The target is a DB domain-containing protein of unknown function from Caenorhabditis angaria. Its binding site is a helical surface mixing hydrophobic and charged side chains, faced by two helices of a 92-residue minibinder.

Target sequence: MKSQTLFTLLAFVVFSAQETTLPPIVRNASWECGADDISKSFSEFEIHSSCPELRDEINSCCLNHDKCYDDKKGQEYCDDIFCNCMDVRTRPSKECHKTASPTFCHAVRLFGHSAYEQGK

Starting binder: PPNSPALRELRRLQAEAYRFYKEILLPILDEGAAILEEIRRIKAESGGSEEGQRRIRELEEQLDEKKAQYNYQYDELKRIIREIRRLEAELQ

Predicted complex (target, then binder):
């Protein structure tokens, strides 16, 4: 009787920990936030202007989003993970949390479909 | 050479491109996102009703118009960027 209750609790703890995991931070990788070289330049400039200390944290969200699309995990799922990553990772900067985070999130939700469907 | 007329023009074009992005593109993106959020809300709360479905179709048309506005303006920004790149190449 008691051992079944313990197994149920362990399964719940593992499930909850898995849902809160963010992608690892990759330091000094090339900037990947954007659909083309022009949008990448503007997004990189926006971060440099507002919260340069968060560059690698933010870029790691974009790297993971690209991999999520490439792995065909579902566009809405990938976008939800990305938007959560942006929300959490920009909290140390009030300016980036209010502006860049929702901007990047809105961009993938509105315009990500063609990139997802191409399956690069 | 620092402060050359060509370098000043390059800096002016870069500032113009950034202002275009912030003042023209971002407001359209934010308006489109607001429409998308309303569609998601209606689907969650009344997407099974005929009135909810009619509202969704109306908002989807407005969303397509905002996406087209954004894409048109993005093409205009590309023209500014191509000028910047040509000037950068000539300044070498």
């Amino acid at each position: 009787m008691k051992s079944q209750t313990l197994f149920t609790l362990l399964a719940f703890v593992v499930f909850s920990a898995q849902e809160t995991t963010l992608p690892p931070i990759v330091r000094n990788a090339s900037w990947e936030c954007g659909a083309d070289d022009i949008s990448k330049s503007f997004s990189e400039f926006e971060i440099h202007s507002s919260c340069p200390e968060l560059r690698d944290e933010i870029n790691s969200c974009c790297l993971n989003h690209d991999k999520c699309y490439d792995d065909k995990k579902g566009q809405e799922y990938c976008d939800d993970i990305f938007c959560n990553c942006m929300d959490v990772r920009t909290r140390p900067s009030k300016e980036c949390h209010k502006t860049a985070s929702p901007t990047f999130c809105h961009a993938v939700r509105l315009f990500g479909h063609s990139a997802y469907e191409q399956g690069k | 050479p620092p402060n050359s007329p060509a370098l000043r023009e390059l800096r002016r074009l870069q500032a113009e491109a950034y202002r275009f992005y912030k003042e023209i593109l971002l407001p359209i993106l934010d308006e489109g996102a607001a429409i998308l959020e309303e569609i998601r809300r209606i689907k969650a709360e009344s997407g099974g009703s005929e009135e909810g479905q009619r509202r969704i179709r109306e908002l989807e048309e407005q969303l397509d118009e905002k996406k087209a506005q954004y894409n048109y303006q993005y093409d205009e920004l590309k023209r500014i960027i191509r000028e910047i790149r040509r000037l950068e190449a000539e300044l070498q």

All structures and binding changes here are computed, with none measured in a lab. Each mutant carries one or two binder swaps made on the template, the best design so far.

Problem: R85, on helix 2, grazes target D37 and I38. How does R85Y change binding?

Solution: It erodes predicted binding, so the template stays. The tyrosine only brushes target S41, perhaps because its rigid ring cannot settle against this patch.

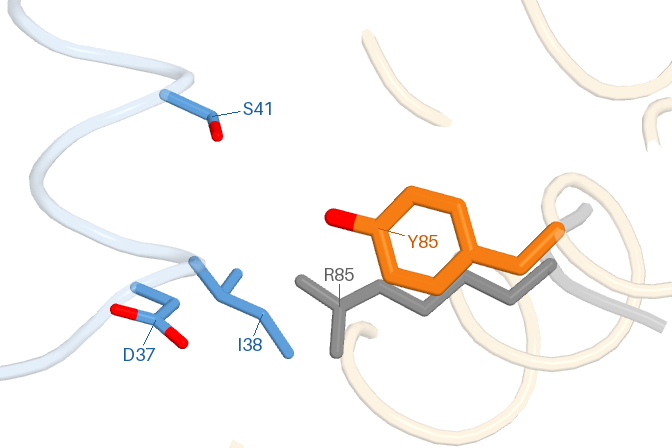
R85Y beside target D37, I38 and S41, with the old side chain gray, the new one orange and target residues blue. Only one of the repeated predictions is pictured each time, with dashes for its possible hydrogen bonds; the discussion ignores those that don't recur across predictions.

Problem: On helix 1, A6 has no lasting target contact and D30 grazes target H106. What's the verdict on A6K with D30N?

Solution: Favorable: predicted binding is stronger, and both swaps enter the template. N30 hydrogen-bonds to target H106, while K6 finds no partner. The neutral amide may suit the histidine better, though neither swap is tested alone.

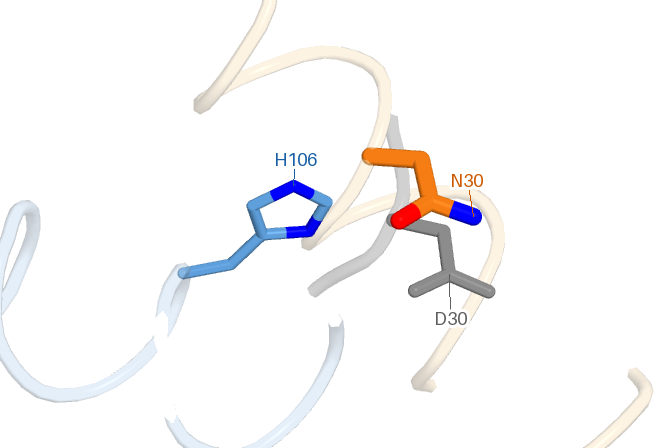
D30N beside target H106.

Problem: In this template, R85 rests against target I38. Does R85P reduce affinity?

Solution: Yes, predicted affinity decreases, and R85 stays. Proline makes no steady contact, and target F42 loses binder I81 while gaining binder A17. Proline lacks arginine's reach and may also distort helix 2.

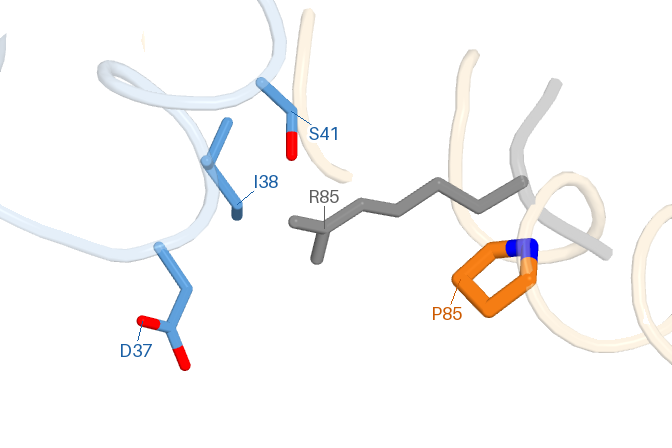
R85P with target D37, I38 and S41.

Problem: A33, on helix 1, sits against target H106. Would A33T hurt how the binder sticks?

Solution: Yes, it's predicted to hurt badly, and is dropped. Threonine keeps the packing and adds a hydrogen bond to H106, but binder L29 loses contact with that histidine. A branched side chain probably crowds this snug spot.

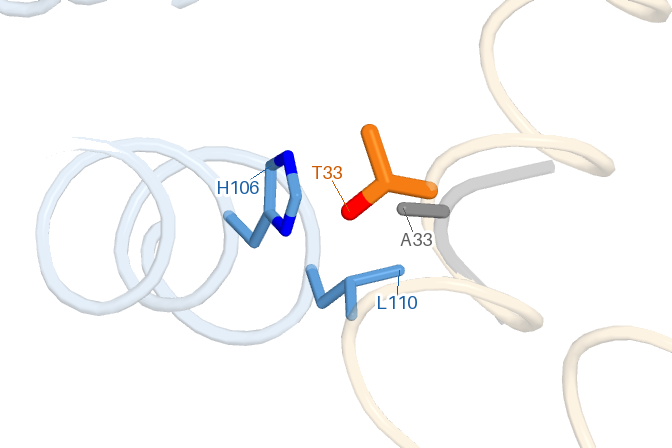
A33T with target H106 and L110.

Problem: On helix 1, Y21 contacts target F42, E46 and T103, hydrogen-bonding to E46. Binder L29 lies against target T103, H106, L110 and F111. Does Y21Q with L29R enhance binding?

Solution: No, predicted binding falls sharply, and neither swap is kept. The binder cannot be placed reliably, so its new contacts are unknown. Burying a charge in a largely hydrophobic patch is a plausible cause, but losing the ring could also matter.

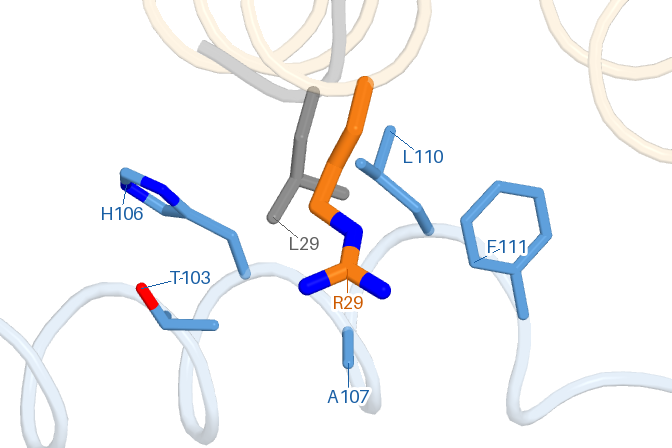
L29R with target T103, H106, A107, L110 and F111.

Problem: R85 still leans on target I38. How does R85Y change binding now that the template carries K6 and N30?

Solution: It again erodes predicted binding and is set aside. This time tyrosine packs against target S41 and hydrogen-bonds to both S41 and the target's D37 backbone. Those bonds apparently cannot make up for leaving I38.

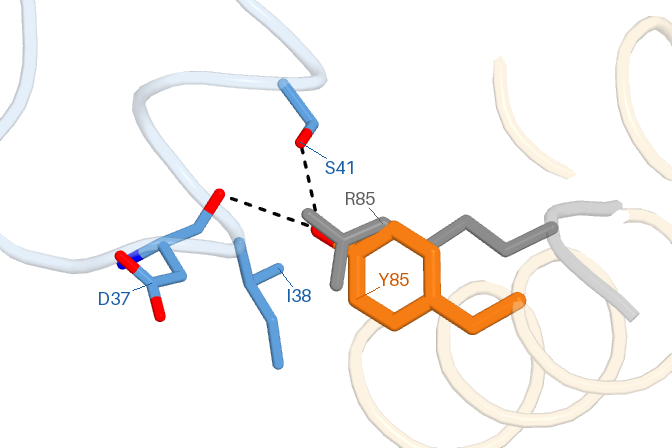
R85Y near target D37, I38 and S41.

Problem: What's the verdict on R85L, which puts leucine where arginine meets target I38?

Solution: Unfavorable: predicted binding is weaker, so arginine remains. Leucine only skims target I38 and S41. Though hydrophobic, it may be too short or too branched to fit.

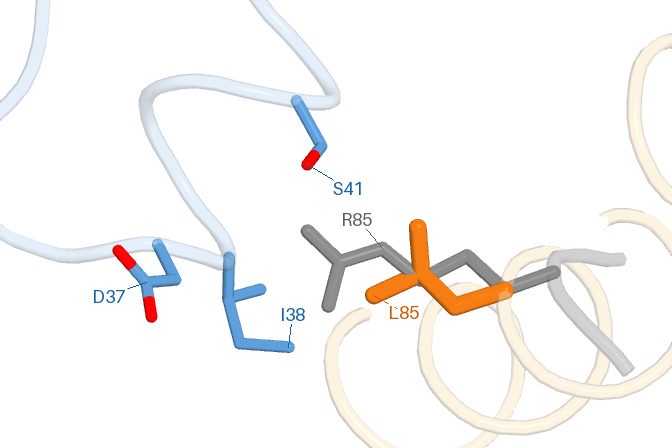
R85L with target D37, I38 and S41.

Problem: R40, on helix 1, packs against target E76 and forms salt bridges with target E76 and D80, close to the target's positive R109. Does R40Q reduce affinity?

Solution: No, predicted affinity seems steady, and the template is unchanged. Glutamine holds no contact, while binder Y18 picks up target F42. Relief from charge repulsion may offset the lost salt bridges.

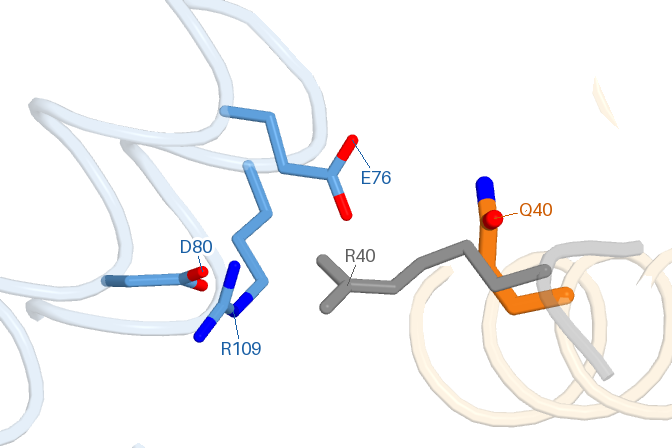
R40Q with target E76, D80 and R109.

Problem: E37, on helix 1, lightly touches target R109. Would E37R hurt binding?

Solution: Yes, it's predicted to hurt, so E37 stays. The arginine merely grazes target H106. Turning a negative charge positive near target R109 probably replaces attraction with repulsion.

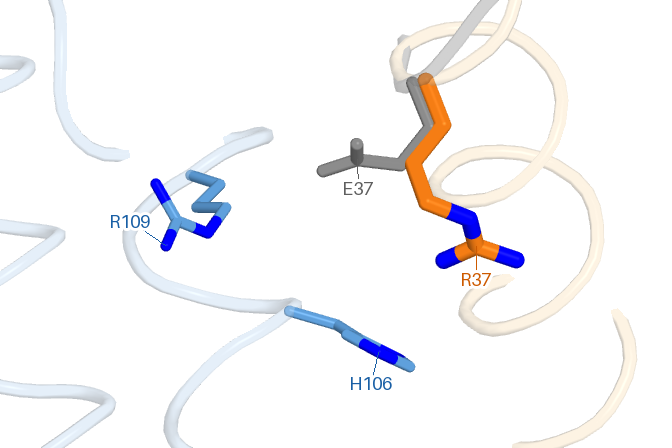
E37R with target H106 and R109.

Problem: R40 pairs with target E76 and D80, and Y74, on helix 2, hydrogen-bonds to the backbone of target S39. Does R40Y with Y74L enhance binding?

Solution: No, it greatly reduces predicted binding and is discarded. Neither new residue keeps a target contact. Since R40Q is tolerated, suspicion falls on losing Y74, although a ring at position 40 could carry its own cost.

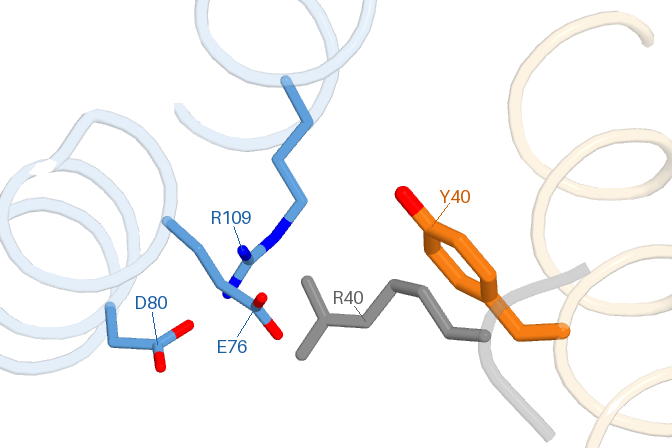
R40Y with target E76, D80 and R109.

Problem: G32, on helix 1, grazes target L110, and N71, on helix 2, grazes target F111. How does G32Y with N71I change binding?

Solution: It severely erodes predicted binding, and the template stands. No trustworthy bound arrangement emerges. Tyrosine may overfill the space beside L110, but its effect cannot be separated from the isoleucine's.

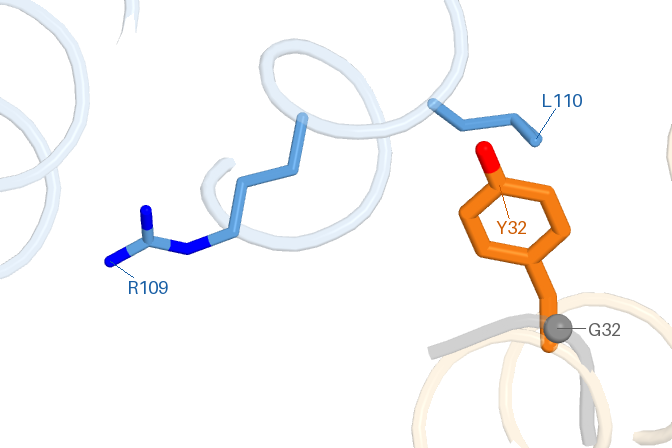
G32Y with target R109 and L110.

Problem: What's the verdict on G32A, at the same glycine that just reaches target L110?

Solution: Favorable: predicted binding is stronger, and A32 joins the template. Its methyl group packs against L110, although binder K67 stops packing there and binder N30 loses its bond to target H106. Alanine likely fills a small gap and steadies the helix.

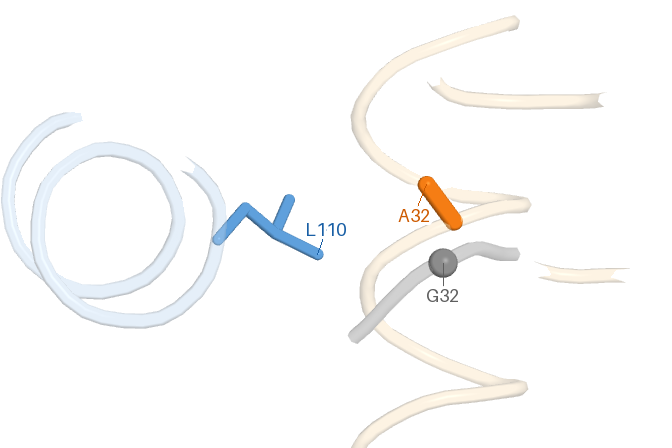
G32A beside target L110.

Problem: R85 now rests on target I38 and hydrogen-bonds to target S41 and the backbone of target D37. Does R85M reduce affinity?

Solution: No, predicted affinity increases, and M85 is kept. Methionine packs against both I38 and S41. Elsewhere, binder Q14 gains target F45, binder Y21 packs and bonds with target E46, and binder Y74 loses its bond to target S39. Like arginine, methionine is long and flexible, which may let it fit I38 where tyrosine, proline and leucine fell short in earlier templates.

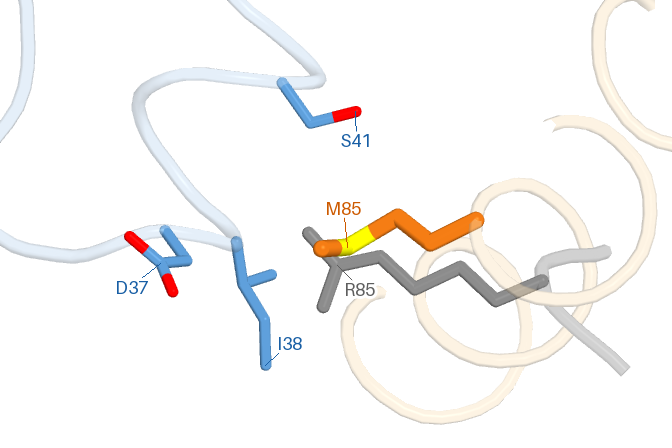
R85M with target D37, I38 and S41.

Problem: L29 nestles against target T103, H106 and L110. Would L29M hurt binding?

Solution: No, the prediction shows no real effect, and leucine stays. Methionine keeps T103 and H106 and trades L110 for target A107. This patch seems to accept either similarly sized hydrophobic chain.

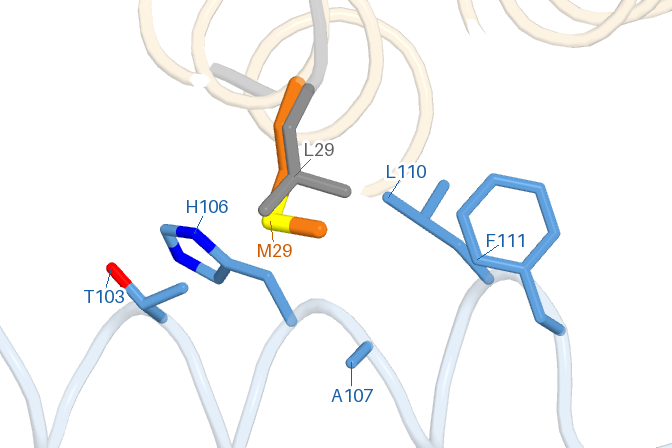
L29M with target T103, H106, A107, L110 and F111.

Problem: K78, on helix 2, lies against target I38. Does K78Y enhance binding?

Solution: No, predicted binding drops steeply, so lysine remains. Tyrosine still meets I38, but binder R82 loses that contact and binder M85 loses target S41. The bulky ring may push the rest of the helix away.

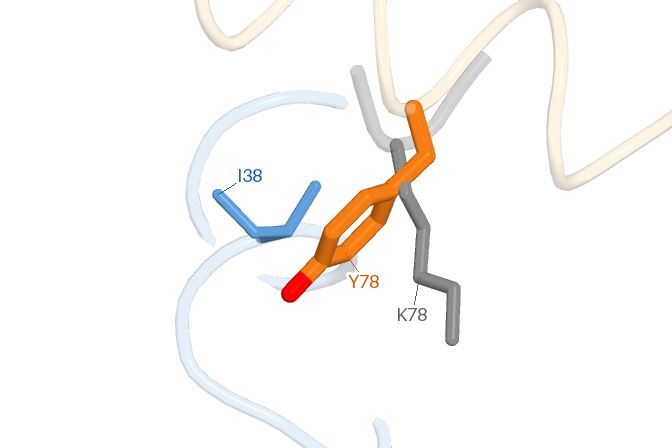
K78Y beside target I38.

Problem: Q14 and Y18, on helix 1, both rest on target F45. How does Q14V with Y18W change binding?

Solution: It erodes predicted binding heavily, and both swaps are dropped. Valine loses contact, tryptophan packs against target F45 and E46, and binder M85 comes off target I38 and S41. The pair may shift how the binder sits, with neither swap's share known.

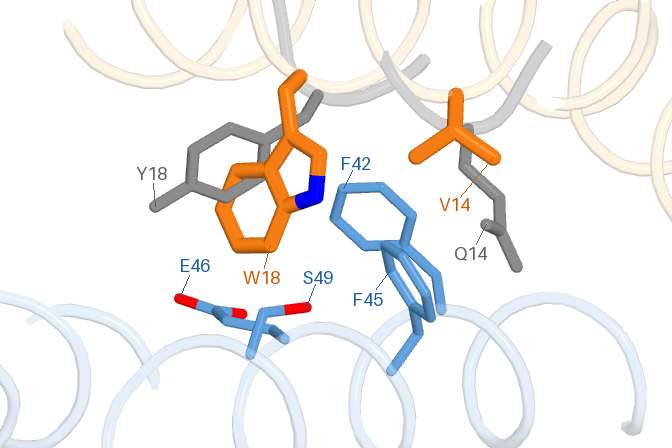
Q14V and Y18W with target F42, F45, E46 and S49.

Problem: Y21 touches target F42, E46 and T103, with a hydrogen bond to E46. What's the verdict on Y21H?

Solution: Favorable: predicted binding is stronger, and this becomes the template. Histidine keeps F42 and T103, leaves E46 and hydrogen-bonds to T103. Binder Y18 leaves target F45 and bonds to target E95 and T99, binder K22 forms a salt bridge with E95, and binder L26 loses T103. The smaller ring may let helix 1 settle toward these polar partners.

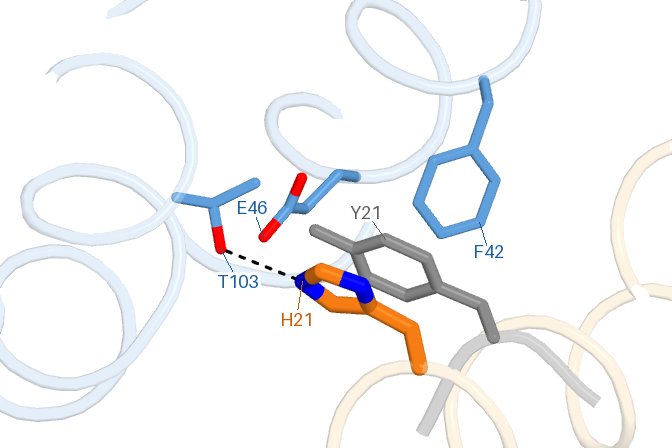
Y21H with target F42, E46 and T103.

Problem: L26, on helix 1, lies against target T99 and P102. Does L26V reduce affinity?

Solution: No, predicted affinity seems steady, and L26 stays. Valine only grazes target T103, and binder H21 loses its bond there. Binder Y18 gives up target E46 and its bond to T99 but regains target F45, which may partly compensate.

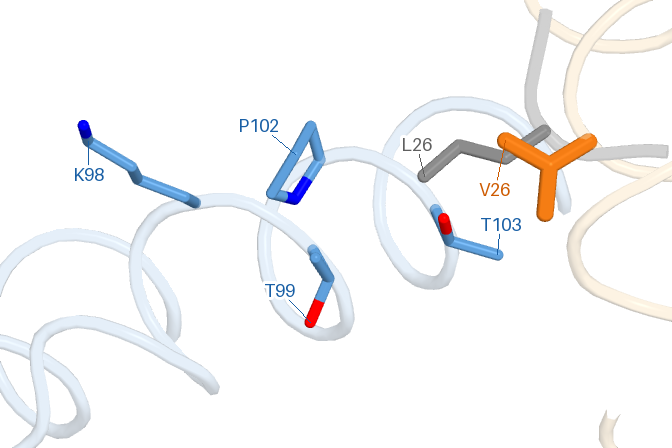
L26V with target K98, T99, P102 and T103.

Problem: L26 meets target T99 and P102, and binder N30 is again hydrogen-bonded to target H106. Does L26V with N30I enhance binding?

Solution: No, predicted binding is essentially unaltered, so the template holds. Valine skims target T103 and isoleucine skims H106. Binder Y18 returns to target F45, losing target E46, E95 and T99. The contacts do not explain why this costs so little, but comparison with L26V alone suggests that N30's bond is dispensable.

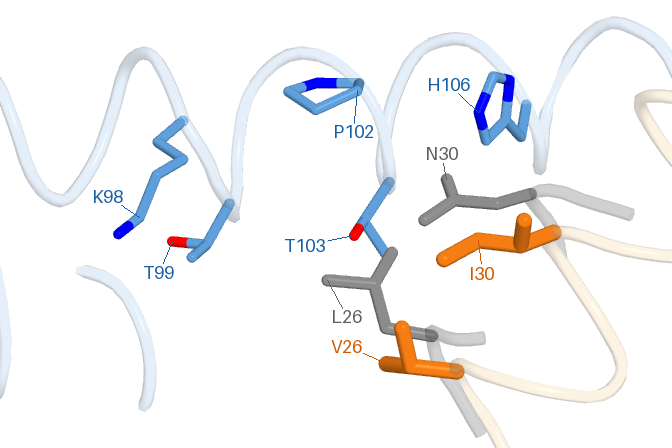
L26V and N30I with target K98, T99, P102, T103 and H106.

The best design carries A6K, Y21H, D30N, G32A and R85M. It has a confidently modelled interface and is predicted to bind far better than the start.

Final binder: PPNSPKLRELRRLQAEAYRFHKEILLPILNEAAAILEEIRRIKAESGGSEEGQRRIRELEEQLDEKKAQYNYQYDELKRIIREIMRLEAELQ

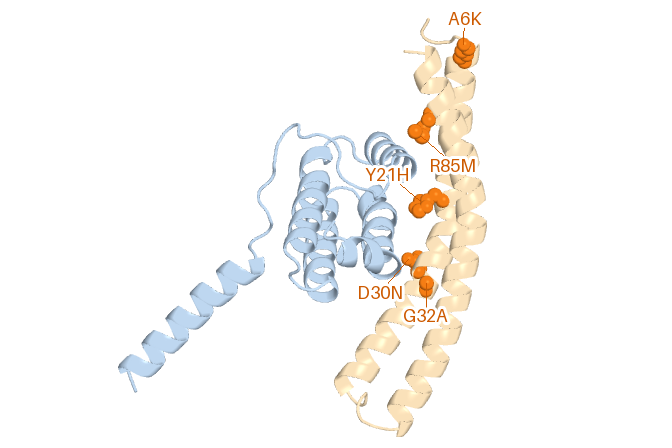
The final complex, with the target pale blue, the binder pale orange and side chains that differ from the start as orange spheres.

The predictions favor close packing over extra bulk. On binder helix 1, that means leucine or methionine at 29 against target T103 and H106, and alanines at 32 and 33 against target L110 and H106. Histidine is preferred at 21, facing target F42 and T103, with binder Y18 and K22 reaching target E95 and T99. On helix 2, binder K67 and Y70 cover target F111, while binder L77, K78, I81 and R82 cover the target's I38 and F42 patch, best completed by a flexible methionine at 85.

Binder positions 26, 30 and 40 tolerate some change. The predictions disfavor threonine at 33, arginine at 37, tyrosine at 78, and tyrosine, proline or leucine at 85. Paired swaps also counsel caution about a charge at 29, a large ring at 32, losing Y74, or changing 14 and 18 together. An added hydrogen bond is no assurance of better predicted binding when nearby packing is lost.